A glutamate on a helix of acylphosphatase, from leotiomyceta, is the most distinctive residue of the site considered here, lying beside a tyrosine and a glycine that begins a loop. The binder is a nanobody (VHH) of 112 residues. All structures and binding changes described are a model's predictions rather than observations.

Target sequence: MALTRVRFRVHGTVQGVSFRAFTQKRATEYGVTGWVQNSPDGRVSPPSSMDNIDQASDTEQVEGEIQGEPDLVQKLLKDVDKGPRHAHVVKLEKSDIETQEDEQSFEIRR

Starting nanobody: EVQLVESGGGLVQAGGSLRLSCVASGITISSKAMAWYRQPPGNERDWVATINRRRLFYADSVKGRFTVSRDNAKNTLYLQMNSLEPEDTATYYCWDVLHDIWGQGTLVTVSS

Co-folded model of the target and the binder:
Amino acid sequence: MALTRVRFRVHGTVQGVSFRAFTQKRATEYGVTGWVQNSPDGRVSPPSSMDNIDQASDTEQVEGEIQGEPDLVQKLLKDVDKGPRHAHVVKLEKSDIETQEDEQSFEIRR
Amino acid sequence: EVQLVESGGGLVQAGGSLRLSCVASGITISSKAMAWYRQPPGNERDWVATINRRRLFYADSVKGRFTVSRDNAKNTLYLQMNSLEPEDTATYYCWDVLHDIWGQGTLVTVSS
Repeated sequence: MALTRVRFRVHGTVQGVSFRAFTQKRATEYGVTGWVQNSPDGRVSPPSSMDNIDQASDTEQVEGEIQGEPDLVQKLLKDVDKGPRHAHVVKLEKSDIETQEDEQSFEIRR
Repeated sequence: EVQLVESGGGLVQAGGSLRLSCVASGITISSKAMAWYRQPPGNERDWVATINRRRLFYADSVKGRFTVSRDNAKNTLYLQMNSLEPEDTATYYCWDVLHDIWGQGTLVTVSS
């Protein structure tokens, strides 16, 4: 079976909840490679009305790439869609991309 | 019926070695993602190592001491454990990663 590679982005309350560590752990346990990072727009000013801090947190993003056997990649994507304890995933975006040669591990970036 | 049966556990002194086996039936494990986990007494299962078609992955705590392999003709997964430490005491399980099938476990006790 040929390898597949997927670029993903999750939206929600997904930073500061060990999302990257959770993803790396699961990826490593499944034998898939790639990377994950917090997206740069994770900070917002408090709303002037202070109406719902949890909604402000739903603009956080975690992104990465996952490569491996297709079924293992899908298994990891299901885990990412659920998220770790205390995360709240609102949306998962994904797209197939070209595979990379010689990738050895799943890394946390930035 | 798909089954994974671990064997080879026992009592061993620190610094010793053991080789665990996981015999699969009802499924062919060649080129499949297979893993070893361990559960220390009173703790959660911890990942030990994974083998798939292309790669071997190890937990940091076992790198250089443990080696995972398989024998496709015998449909058997192995874990060679060297330089054993008391902290390696656990029930060891093999796991079919994709199908989420676990064996019953084999106990390894490392005495100081």

Numbering is sequential along each chain, not by an antibody scheme. That glutamate, target Glu29, hydrogen-bonds to binder Tyr37 and, through its backbone, to binder Thr50, with framework Trp47 alongside. The nanobody's CDR2 reaches target Gly31, Leu3 and Gln104, while CDR3 covers target Tyr30, Asp71, Leu72 and Lys75. Every swap is in the binder, and each mutant is compared with the baseline, the best design so far.

T50V/R53K is predicted to impair binding severely, and no reliable pose emerges. Valine matches the shape of Thr50 but lacks a hydroxyl to bond with the backbone of target Glu29. This may matter more than shortening Arg53, which only grazes target Met1 and Glu69, but the swaps are not separated.

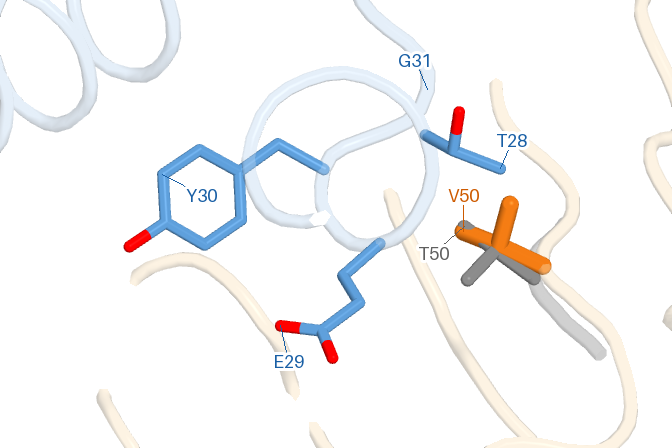
T50V near target Glu29 and Tyr30, with the old side chain gray, the new one orange and target residues blue. Throughout, dashed lines are the polar contacts of just the one model drawn; a bond that most other predictions lack is treated as absent in the text.

R53H/F57Y underperforms in silico. The nanobody docks differently: His53 meets target Ile97 and Glu98, while Tyr57 leaves the phenylalanine's place by target Thr28 and Gly31 for Met1, Ala2 and Leu3. With the whole pose shifted, neither swap can be singled out.

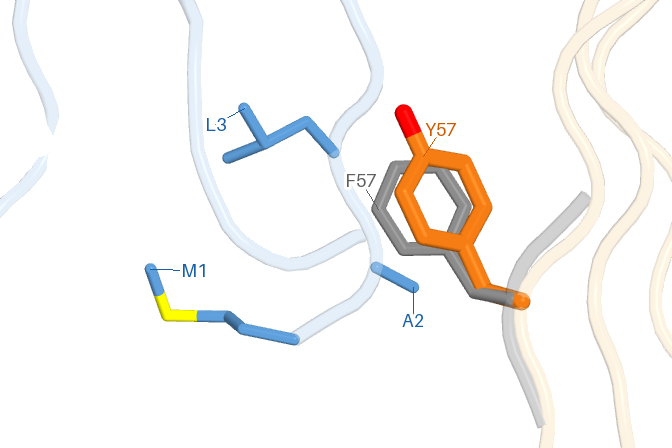
F57Y by target Met1, Ala2 and Leu3, with the old binder laid onto the new pose.

S31H/N52S leaves predicted affinity about level, and the baseline stays. In CDR1, His31 brushes target Glu69 as serine did. The shorter Ser52 loses the asparagine's hydrogen bond to the backbone of target Gly31, which suggests that this bond is dispensable.

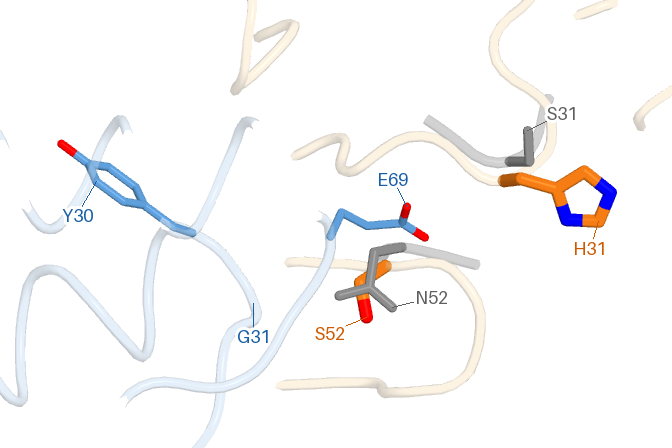
N52S and S31H with target Tyr30, Gly31 and Glu69.

N52R/V97Q brings a large predicted loss, with no trustworthy complex. Arginine may be too long for the place of Asn52 beside target Gly31, and glutamine puts a polar group where Val97 rests against target Tyr30 and Leu72. Either could be responsible.

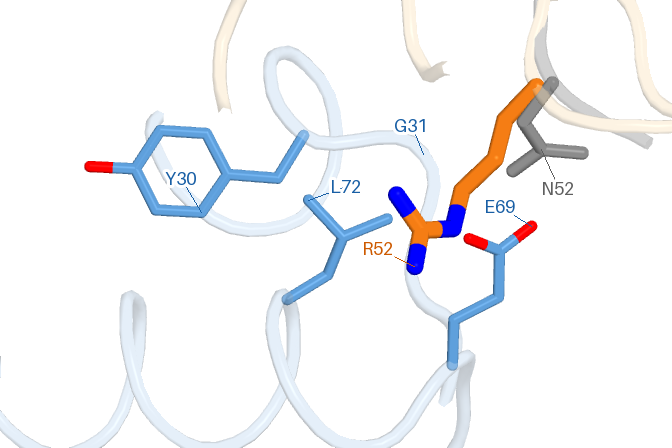
N52R laid onto the earlier pose, near target Tyr30, Gly31, Glu69 and Leu72.

A33M/R55E is predicted to bind far worse, and its placement is uncertain. Ala33 in CDR1 already touches target Leu72, so methionine may lack room. Glu55 also reverses the charge of an arginine lying against target Gln104, next to the acidic Glu103.

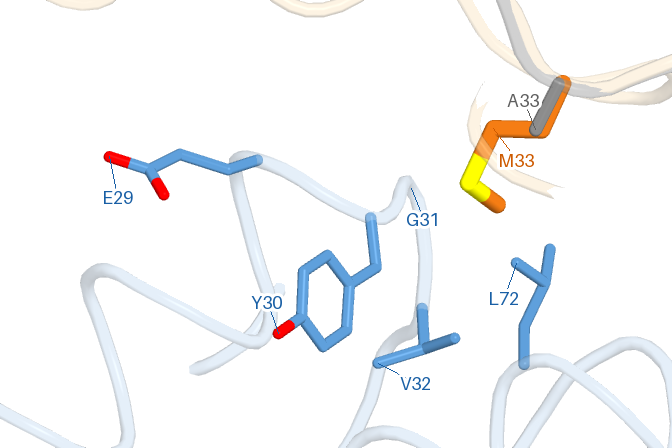
A33M laid onto the earlier pose, among target Tyr30, Gly31 and Leu72.

With A33S/V97F, predicted affinity falls sharply and no dependable pose is found. Both original residues contact target Leu72. A hydroxyl at 33 may suit that hydrophobic surface poorly, or a ring at 97 may crowd it.

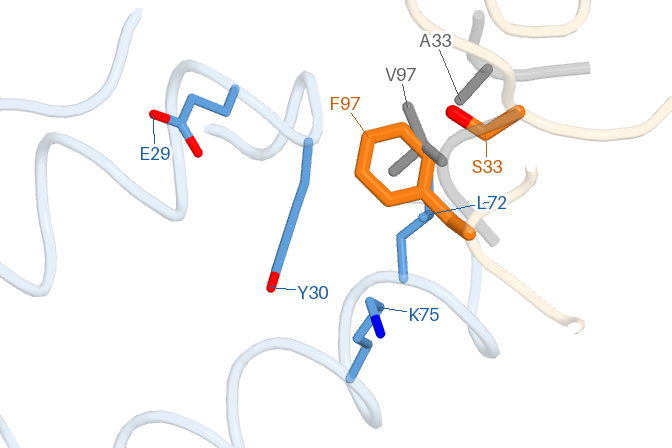
V97F and A33S with target Tyr30, Leu72 and Lys75.

R54I/R55L outperforms in silico and becomes the baseline. Ile54 keeps the contact with target Leu3, while Leu55 only skims target Gly31, Thr33, Glu103 and Gln104. Binder Phe57 now reaches Gln104, the former partner of Arg55. Shorter, uncharged side chains may let CDR2 settle more easily, though the credit belongs to the pair.

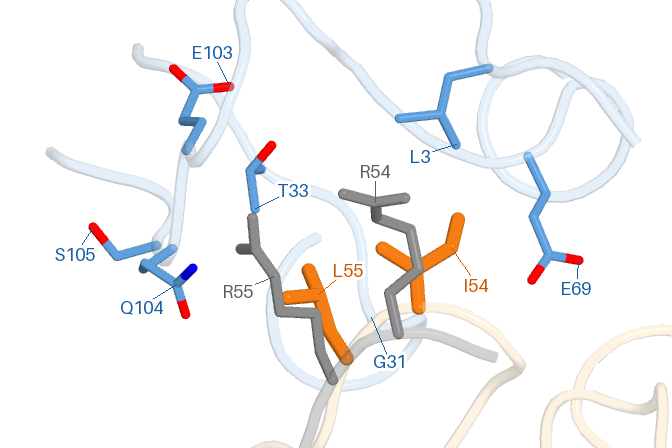
R55L and R54I with target Leu3, Gly31, Thr33, Glu103 and Gln104.

V97T is predicted to impair binding. In this baseline, Val97 lies against target Tyr30 and Lys75, and its backbone hydrogen-bonds to the lysine. Threonine retains only glancing contacts, and binder Ala33 and Phe57 lose target Leu72 and Gln104, respectively. Since the two side chains are similar in shape, the position appears to prefer a nonpolar one.

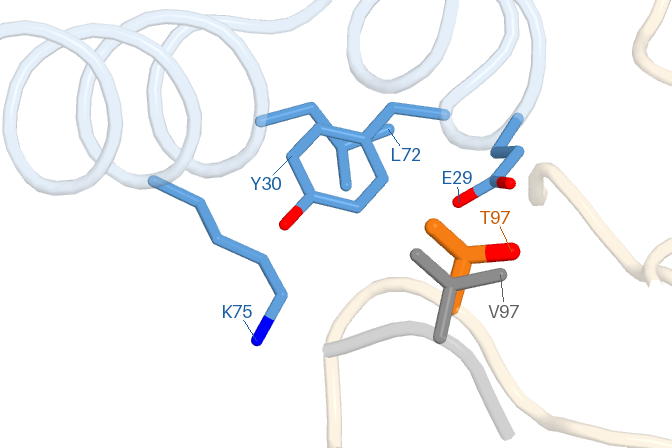
V97T beside target Glu29, Tyr30, Leu72 and Lys75.

A33Y/L55Y underperforms badly in silico, leaving the pose unresolved. Tyr55 adds bulk near target Gly31 and Gln104, and Tyr33 sets a large ring where a methyl group meets target Leu72. Crowding at 33 is plausible, as with methionine, but remains an inference.

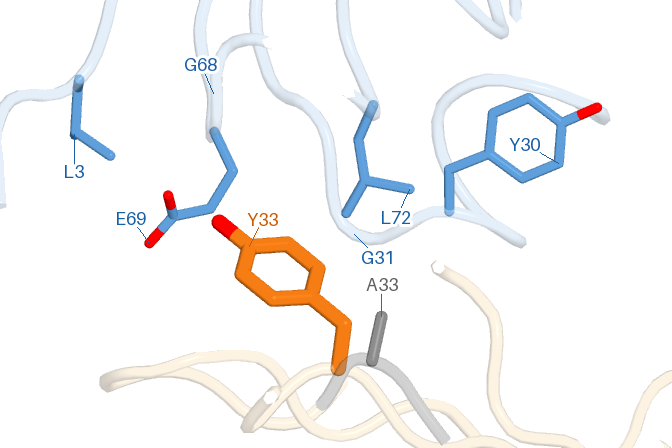
A33Y among target Tyr30, Gly31, Glu69 and Leu72.

F57Y alone makes little difference to predicted binding and is not retained. The ring stays against target Thr28 and Gly31, reaches Ser105, and gains hydrogen bonds to the backbones of Val32 and Gln104. These may merely repay the cost of taking a hydroxyl out of water. Although the baseline differs, the result hints that R53H drove the earlier change of pose.

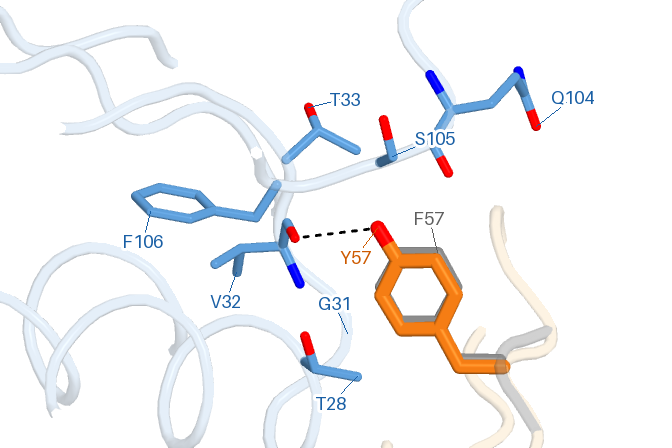
F57Y with target Thr28, Gly31, Val32, Gln104 and Ser105.

F57H is likewise neutral in silico, so the baseline holds. Histidine trades the phenylalanine's packing for a hydrogen bond to the backbone of target Gln104. Meanwhile binder Asn52 bonds to the backbone of target Tyr30, and binder Leu55 closes on target Gly31, perhaps balancing the exchange.

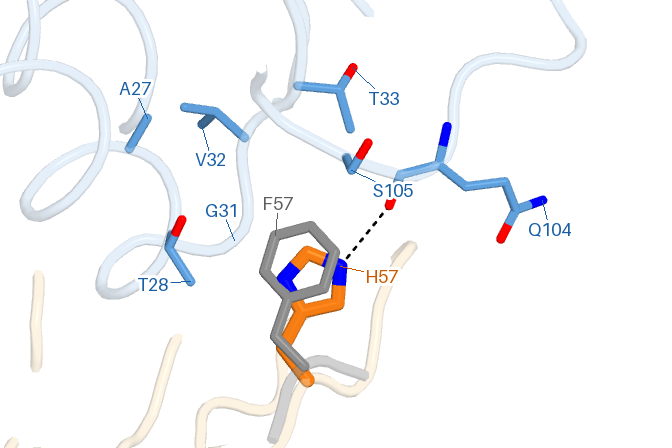
F57H near target Thr28, Gly31 and Gln104.

N52Q leaves predicted affinity essentially unchanged and is set aside. The longer amide touches target Gly31 without bonding to its backbone, while binder Ile54 and Phe57 slip away from target Leu3 and Gln104. As with serine, losing the bond appears to cost little.

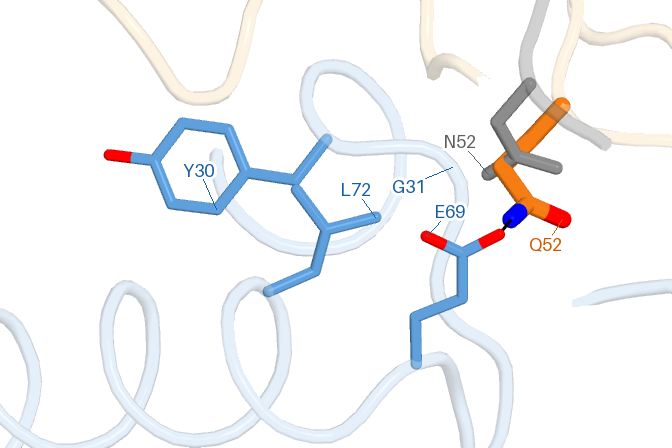
N52Q beside target Tyr30, Gly31, Glu69 and Leu72.

T50R/I54T gives a steep predicted loss and no credible docking. Arginine might seem a natural partner for target Glu29, but Thr50 bonds to that residue's backbone at close range, where a long side chain may not fit. Thr54 also reduces the hydrophobic surface offered to target Leu3, so the cause is not isolated.

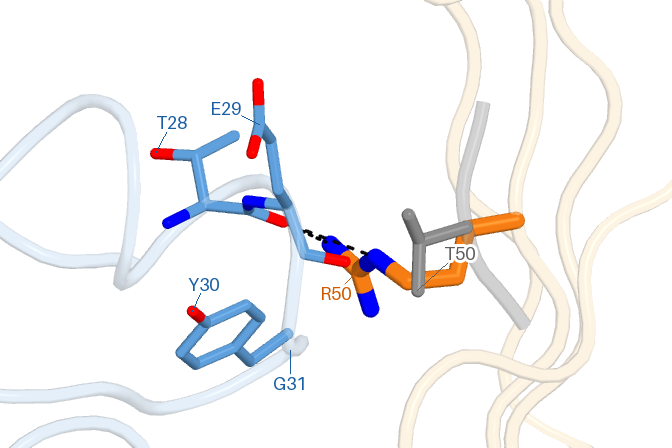
T50R against target Thr28, Glu29, Tyr30 and Gly31.

S31N/F57L is predicted to improve binding and is carried forward. Asn31 remains on the fringe of target Glu69. Leu57 keeps target Thr28 but releases Gly31 and Gln104, as binder Leu55 moves against Gly31 and binder Asn52 bonds to the backbone of target Tyr30. A smaller residue may let its neighbors approach, but the neutral F57H causes similar shifts, so contacts do not fully explain the gain.

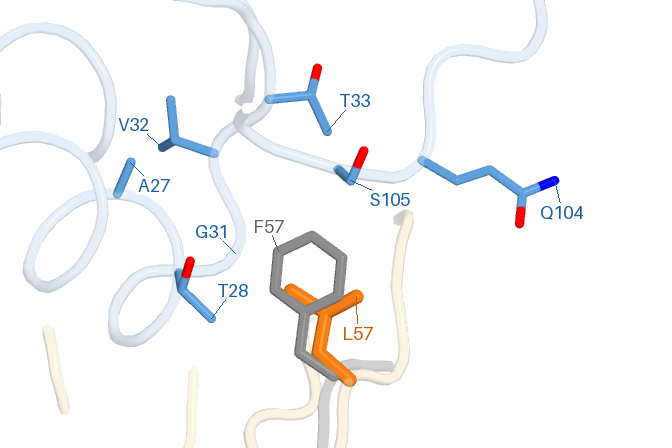
F57L with target Thr28, Gly31 and Gln104.

N52R/L55R makes predicted affinity fall steeply, with no convincing pose. In the baseline, Asn52 bonds to the backbones of target Tyr30 and Gly31 and touches Leu72, while Leu55 meets target Gly31 and Gln104. The starting design accommodates Arg55, so suspicion falls mainly on Arg52 in its confined position.

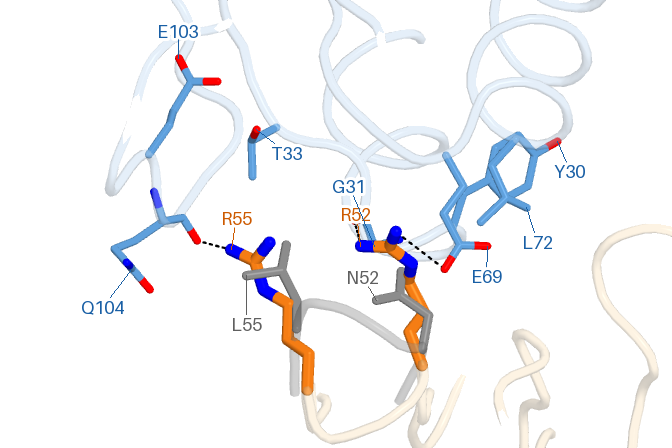
N52R and L55R with target Tyr30, Gly31, Leu72 and Gln104.

W95A/V97E is predicted to bind much worse. Removing the indole of Trp95 ends its contact with target Tyr30. Glu97 still touches that tyrosine and keeps the backbone bond to target Lys75, and binder Asp100 gains a salt bridge to the lysine, but binder Tyr37 loses its bond to target Glu29. The added charge pairing seems a poor substitute for hydrophobic cover.

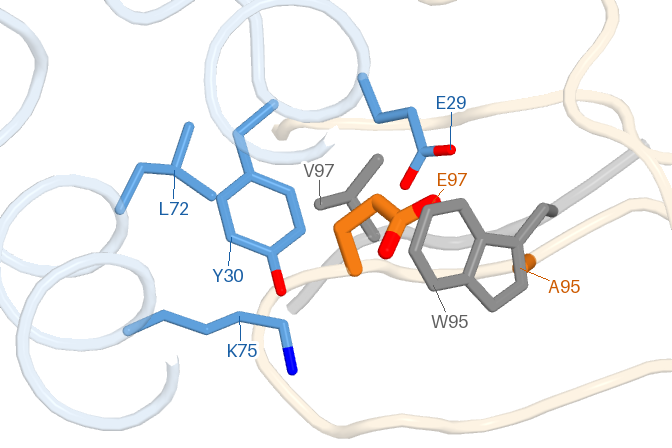
V97E and W95A with target Glu29, Tyr30, Leu72 and Lys75.

S30A has no appreciable predicted effect and is not adopted. Neither serine nor alanine at this CDR1 position makes lasting contact with the target, so the hydroxyl presumably contributes little.

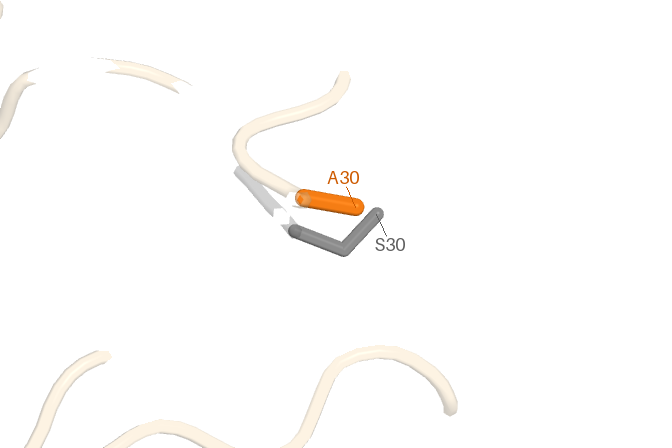
S30A, with no target residue close enough to be drawn.

I54D yields a predicted gain and becomes the baseline. Aspartate gives up the isoleucine's contact with target Leu3 and finds no stable partner. Instead, binder Arg53 leaves target Met1 for Leu3, and binder Asn52 exchanges its bond to the backbone of target Tyr30 for one to Glu69. The benefit is probably indirect, with a solvent-friendly residue letting the loop rearrange.

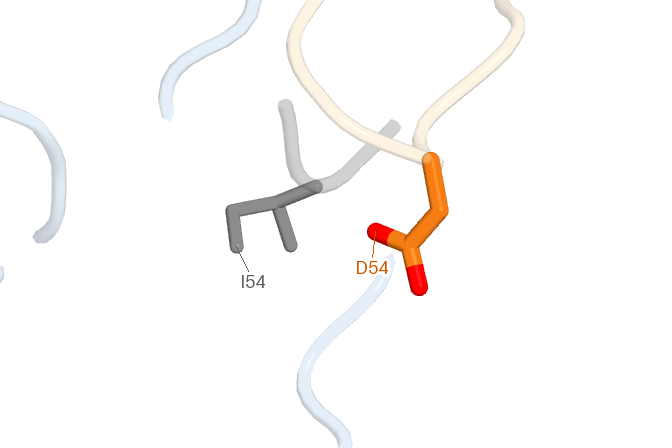
I54D with the old binder laid onto the new pose and no target residue near enough to be drawn.

This mutant is the best design overall. It differs from the start by S31N/R54D/R55L/F57L and is predicted to bind far better, with a confidently modelled interface that includes a salt bridge between binder Arg53 and target Glu69.

Final nanobody: EVQLVESGGGLVQAGGSLRLSCVASGITISNKAMAWYRQPPGNERDWVATINRDLLLYADSVKGRFTVSRDNAKNTLYLQMNSLEPEDTATYYCWDVLHDIWGQGTLVTVSS

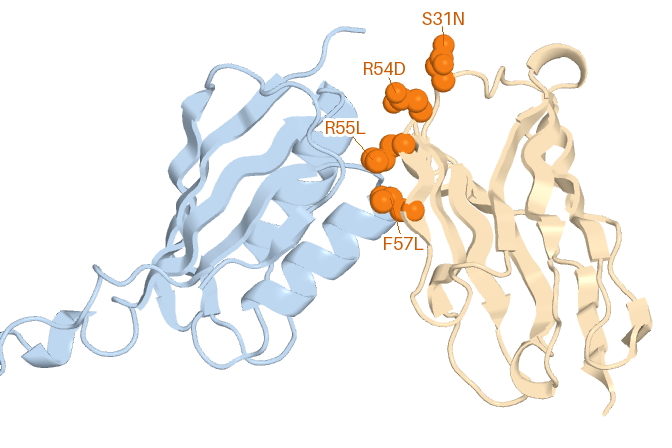
The final complex, with the target pale blue, the binder pale orange and side chains that differ from the start as orange spheres.

The predictions favor a binder that holds target Glu29 with the hydroxyls of Tyr37 and Thr50, flanked by Trp47, and covers target Tyr30 and Leu72 with hydrophobic Trp95, Val97 and Leu98. Of these, only position 97 is tested alone, where valine is preferred to threonine. In CDR2, they favor a neutral polar residue at 52 near target Gly31, arginine at 53 facing target Glu69 and Leu3, aspartate at 54 free of the target, and leucines at 55 and 57 against target Gly31 and Thr28, respectively. Binder positions 30 and 31 appear tolerant. On the evidence of paired swaps, the changes to avoid are replacing Ala33 or Thr50, placing arginine at 52, removing Trp95, and adding bulk or charge at 97.